A binder at this site faces a mixed chemical problem: it must cover the oily side chains of a helix and nearby loop while accommodating the charged groups around them. The target is an SRPBCC family protein from an unclassified Nitrosopumilus, and the binder is a nanobody, numbered sequentially rather than by an antibody scheme. All structures and outcomes here are predictions from a structural model, plausible but untested by experiment.

Target sequence: MTARAPPDRVWSIISNIAGLPAWAAGAKKTTYLSKKRRGVGAARLITFEDGSRVEEHVTSWKAGESYTYVATSGLPVRAYVATISIRGARRGTEITWQSFICADMKEKEFAGFLAFMGSFYDSSLGNLKGLLERPRCK

Starting nanobody: QVQLVESGGGLVQAGGSLRLSCAASGSIRFIFLMGWYRQAPGKQRELVAAINILDDIDYADSVKGRFTLSRDNAKNTVYLQMNSLKPEDTAVYYCNVKSFSDYWGQGTQVTVSS

Predicted structure:
């Protein structure tokens, strides 16, 4: 996805790992589980509108570029590793959100879960694009 | 808070039909699987039928051709049409909705008399 905003502005929003309620679909509240707010070892608890809770820990951090995190509770998976990244593009900033998932699910259930995660990413990045492309106010 | 409202259970003679319905109340934005499980006395809870976000449906072998699962996405509602019921279908039937969290109904009794 490409947003019409400079990379530094995009990074300032996505690098606030507790700022998910501003753009992540269905996120009601996000709090830190760590003293660190950035970088490897930063951790967050996401509470969604339906009351579900997901715990995530940052495992890689490249300032201005990307961060990678794992889910440690709240998803029906054996492993969930996700990266959100940005890079400069001709007409703004390209934003990529992708994950590697391993789960003990039947084939059709797993296909459904992957589609669900894709829909969550697409909806959330659409909200982020809308946020970034609004006129700025003083 | 999400609540699952189940209806449609009851007593029916063998060969008869019932239709179960389950509506999810509250705010569920993303659902990846909806369906029905059942548990007979002394047995483990087993899958009856489930539908994913891609409309793939998985049926237990014992109910294929007799039960039909359908959904109304606008109402977050899943329906189980149960035809040609047998005494072996007697169980408590539980609605299940999977999102970020896993939600279960309270169960509805289906009793099939011979």

Every mutation is in the nanobody, and each variant is built from, and compared with, the best design so far.

## Variant 1

Q: True or false: F32Y with D56E strengthens predicted binding.

A: True, predicted binding improves, and both mutations carry forward. In CDR1, Y32 keeps the old phenylalanine's contacts with target M105, E109, G112, F113 and F116, losing only P76. In CDR2, the longer E56 still rests against target K108. Tyrosine may suit a spot where oily and charged surfaces meet, but the contacts do not reveal which mutation helps.

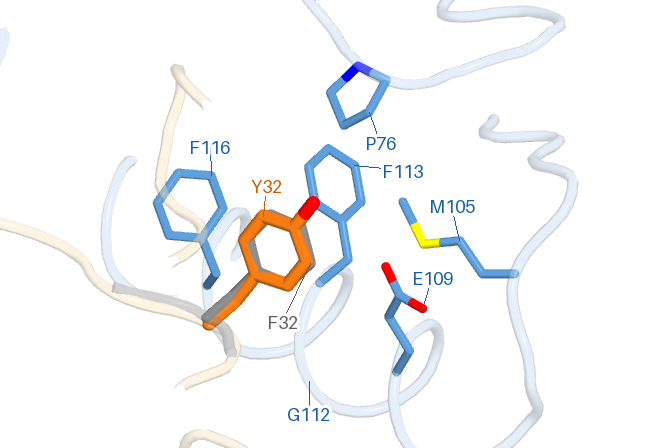
F32Y beside target M105, E109, F113 and F116, with the old side chain gray, the new one orange and target residues blue. Here and below, any dashes link polar atoms that lie close in one sampled model; the description keeps to bonds found in a majority of the models.

## Variant 2

Q: Is F30Y with D58Q likely to make the binder stickier?

A: No, likely less sticky. In CDR1, Y30 retains target A25, F116 and F120 but loses S119. Position 58 in CDR2 only grazes target K106 and K108, before and after. A hydroxyl may be unwelcome among the rings, or removing an acid near two lysines may be costly.

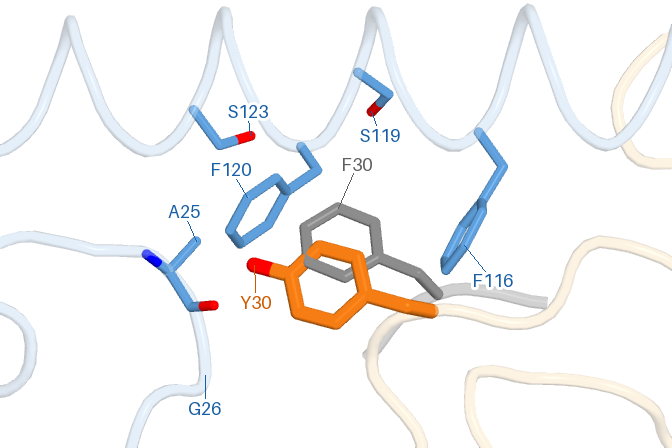
F30Y near target A25, F116, S119 and F120.

## Variant 3

Q: What happens to binding when the binder carries F30D and F100D?

A: Binding probably deteriorates sharply, and the model finds no reliable docking arrangement. F30 had covered target A25, F116, S119 and F120, while F100 in CDR3 lay against target F48, L75, F116 and F120. Two charged aspartates are presumably poor substitutes on so greasy a surface.

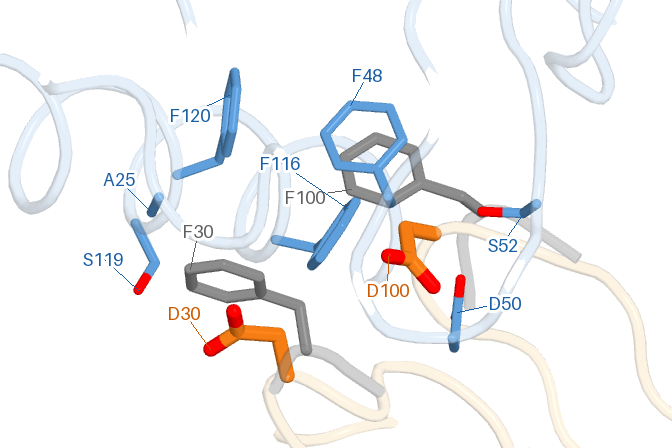
F30D and F100D with target A25, F48, F116 and F120.

## Variant 4

Q: Should F30G be avoided?

A: Yes, predicted binding drops. Glycine has no side chain, and the four target residues that F30 covered dwindle to a faint touch on F116. The binder's F100 also loses target F120, while its I53 shifts from target G112 to A115 and F116. This single mutation suggests that position 30 needs some hydrophobic bulk.

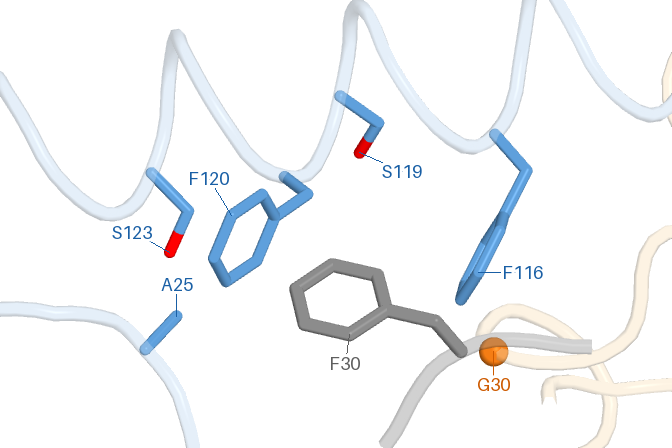
F30G near target A25, F116, S119 and F120.

## Variant 5

Q: After F30L and S99T, does predicted binding go down?

A: No, it goes up, and both are kept. L30 holds only target F116, a smaller footprint than phenylalanine's. In CDR3, however, T99 hydrogen-bonds to target D50, which serine only brushed. The binder's S101 gains hydrogen bonds to target S52, and F100 reaches target M117, although Y32 loses target M105 and Y103 loses one bond to target D50. A better-seated CDR3 may explain the gain, though neither mutation is tested alone.

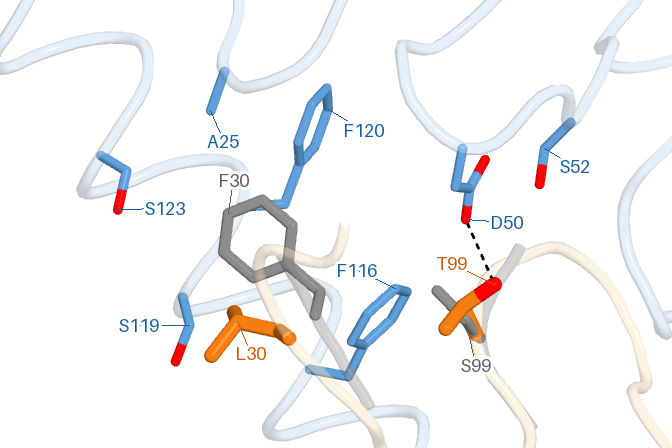
F30L and S99T with target D50, S52, F116 and F120.

## Variant 6

Q: True or false: D102S strengthens predicted binding.

A: True, the prediction improves, and S102 is retained. Neither residue at this CDR3 position makes lasting contact with the target, but the binder's K98 gains a salt bridge to target E109. Removing a nearby negative charge may free that lysine, or ease repulsion from the site's acidic residues.

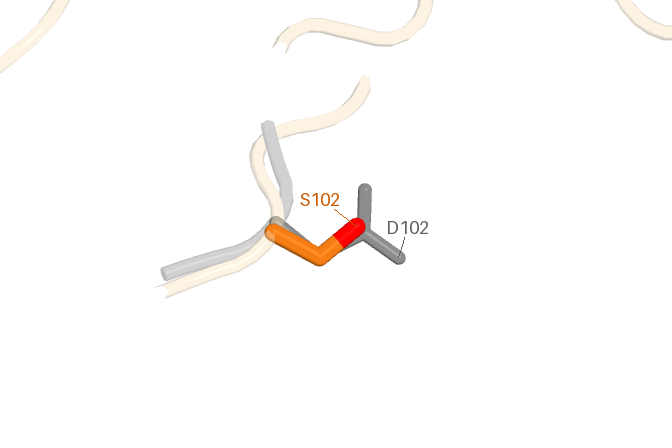
D102S, with no target residue close enough to be drawn.

## Variant 7

Q: Are L54I, F100Y and Y103I together likely to make the binder stickier?

A: No, likely much less sticky. In CDR2, L54 lay on target A111 and A115, whereas I54 just skims A115. Y100 keeps target F48 and F116 but loses L75, M117 and F120, perhaps because its hydroxyl fits poorly in an oily recess. In CDR3, I103 cannot replace tyrosine's hydrogen bonds to target S52 and the D50 backbone. The binder's K98 loses its salt bridge too. Any of the three mutations could contribute.

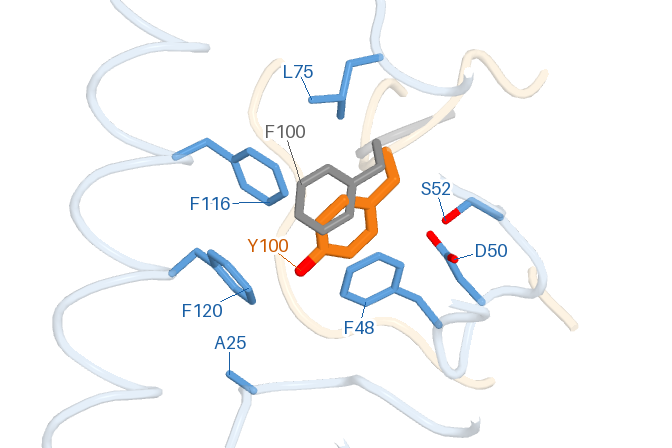
F100Y among target F48, L75, F116 and F120.

## Variant 8

Q: What happens to binding when the binder carries Y103D?

A: Binding probably deteriorates a great deal. The hydrogen bonds from Y103 to target S52 and the D50 backbone vanish, and D103 finds no stable partner. Other binder residues rearrange around target D50 without making up the loss. Aspartate is probably too short, and its charge may repel this acidic turn.

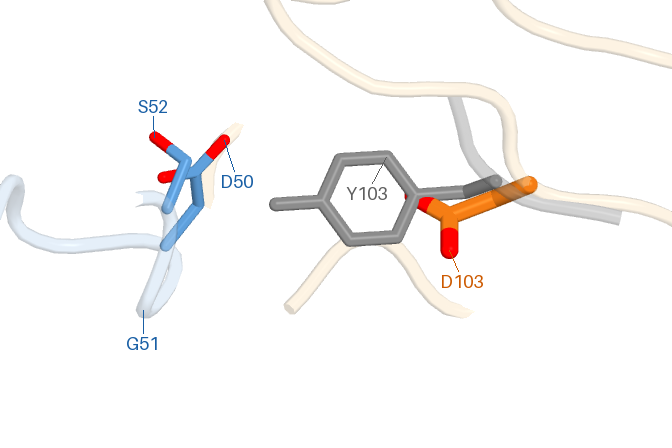
Y103D beside target D50, G51 and S52.

## Variant 9

Q: Should Y32M with I57E be avoided?

A: Yes, predicted binding falls steeply. M32 keeps target F113 and F116 but gives up tyrosine's contacts with E109 and G112, and the binder's L33 also loses target E109. In CDR2, E57 preserves the backbone hydrogen bond to target K108. A flexible methionine may cover the helix less well than a flat ring, though the new charge could also matter.

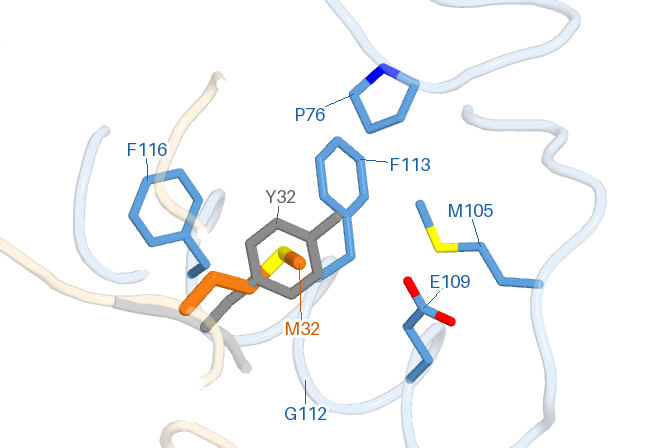
Y32M facing target E109, G112, F113 and F116.

## Variant 10

Q: After L33P, I57L and S101D, does predicted binding go down?

A: Yes, it goes far down, and the model cannot place the binder with confidence. Previously, L33 in CDR1 touched target E109, the I57 backbone bonded to target K108, and S101 bonded to target S52. Proline may distort the backbone beside Y32, and aspartate brings negative charge toward the acidic turn, but the individual effects are unresolved.

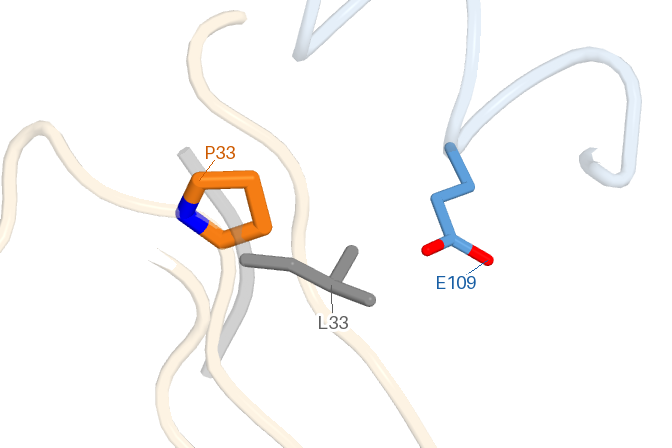
L33P near target E109, with the variant overlaid on the earlier design's pose.

## Variant 11

Q: True or false: I28V with S102G strengthens predicted binding.

A: False; predicted binding gets weaker. Neither position 28 in CDR1 nor position 102 touches the target consistently, before or after, so contacts do not explain the result. Smaller side chains might leave the loops less firmly shaped.

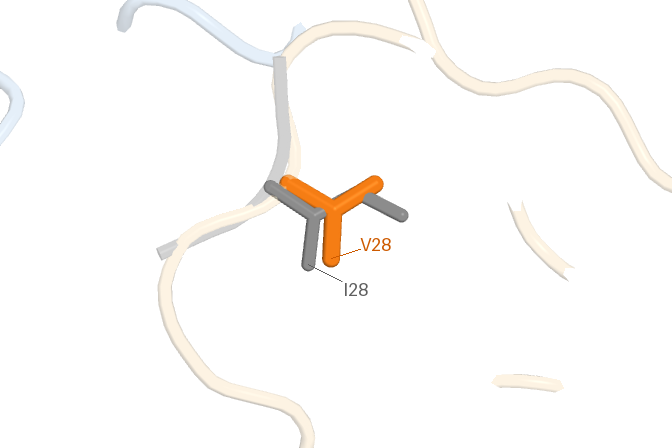
I28V, with no target residue near enough to show.

## Variant 12

Q: Are L33N, I53F and D58T together likely to make the binder stickier?

A: Yes, likely stickier, and all three carry forward. In CDR2, I53 touched only target G112, whereas F53 spreads across G112, A115, F116 and S119. N33 loosens the contact with target E109, and T58 remains marginal near target K108. The binder's Q1 and S27 also form new bonds to the backbone of target D50 and E49, respectively, replacing an earlier one. Small helix residues leave room for a broad ring, making F53 a plausible but unproven source of the gain.

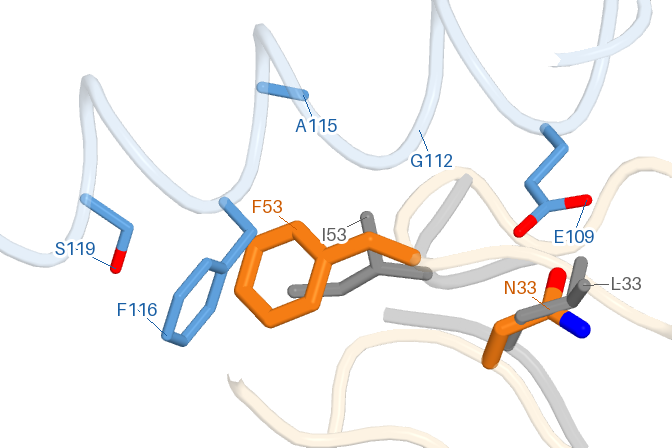
I53F and L33N along target E109, G112, A115, F116 and S119.

## Variant 13

Q: What happens to binding when the binder carries I31V and Y32Q?

A: Binding probably deteriorates severely. Position 31 in CDR1 only grazes target F116 with either side chain. By now Y32 lies against target M105, F113 and F116 and hydrogen-bonds to E109, while Q32 keeps just the two phenylalanines. As with methionine, this hints that the ring matters, although a second mutation again clouds the comparison.

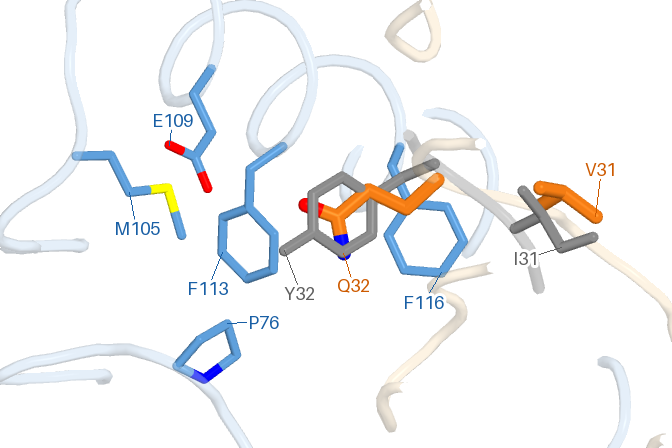
Y32Q and I31V near target M105, E109, F113 and F116.

## Variant 14

Q: Should N33R with F100M be avoided?

A: Yes, predicted binding drops heavily, and no dependable pose emerges. N33 had only skimmed target E109, but F100 had nestled among target F48, L75, F113, F116 and M117. Methionine may fill that recess less well than a rigid ring, or the bulky arginine may crowd the interface despite the acid nearby.

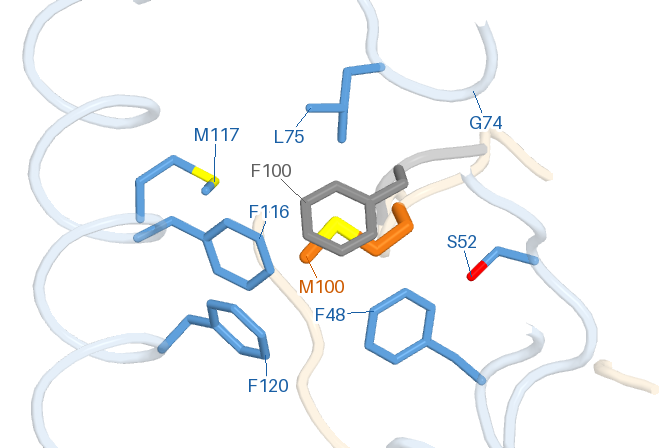
F100M among target F48, L75, F116 and M117.

## Variant 15

Q: After L54M and K98R, does predicted binding go down?

A: Yes, it goes down. M54 touches target A111 and A115 just as leucine does. In CDR3, R98 keeps the salt bridge to target E109 but loses lysine's close packing against it. The contacts change little, so poorer shape fit is only a tentative explanation.

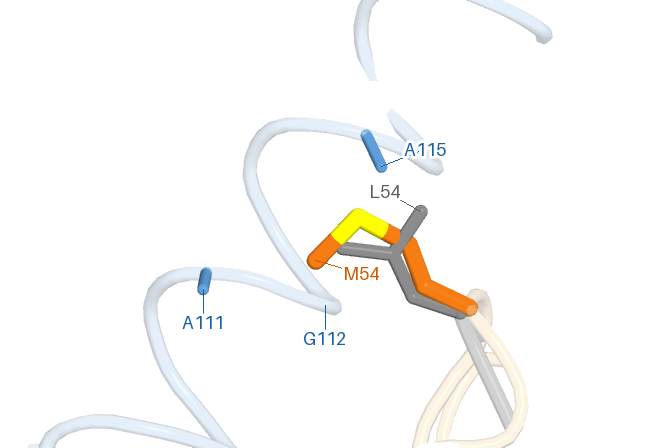
L54M beside target A111, G112 and A115.

## What this target wants

The best design overall is variant 12, which carries F30L, F32Y, L33N, I53F, D56E, D58T, S99T and D102S. Its interface is modelled confidently, and its predicted binding is far better than the starting nanobody's.

Final nanobody: QVQLVESGGGLVQAGGSLRLSCAASGSIRLIYNMGWYRQAPGKQRELVAAINFLDEITYADSVKGRFTLSRDNAKNTVYLQMNSLKPEDTAVYYCNVKTFSSYWGQGTQVTVSS

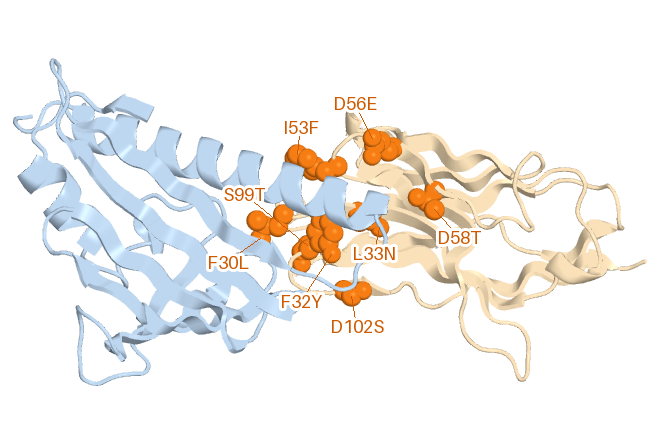
The whole final complex, with the target pale blue, the binder pale orange and side chains that differ from the start as orange spheres.

The predictions favor a hydrophobic cluster around target F116. On the binder, that means phenylalanine at 100 for the recess by target F48, L75 and M117, tyrosine at 32 between target F113 and E109, phenylalanine at 53 along the helix, and leucines at 30 and 54.

At the rim, they favor polar partners: the binder's T99, S101 and Y103 for target D50 and S52, its K98 for target E109, and its R29 for target E49. Serine is preferred to aspartate at binder position 102, even without direct contact.

They argue against glycine at 30, acidic residues in the oily cluster or at 101 to 103, proline at 33, and replacing Y32, F100 or Y103. Only F30G, D102S and Y103D are tested alone, so the other preferences rest on combined mutations and modelled contacts.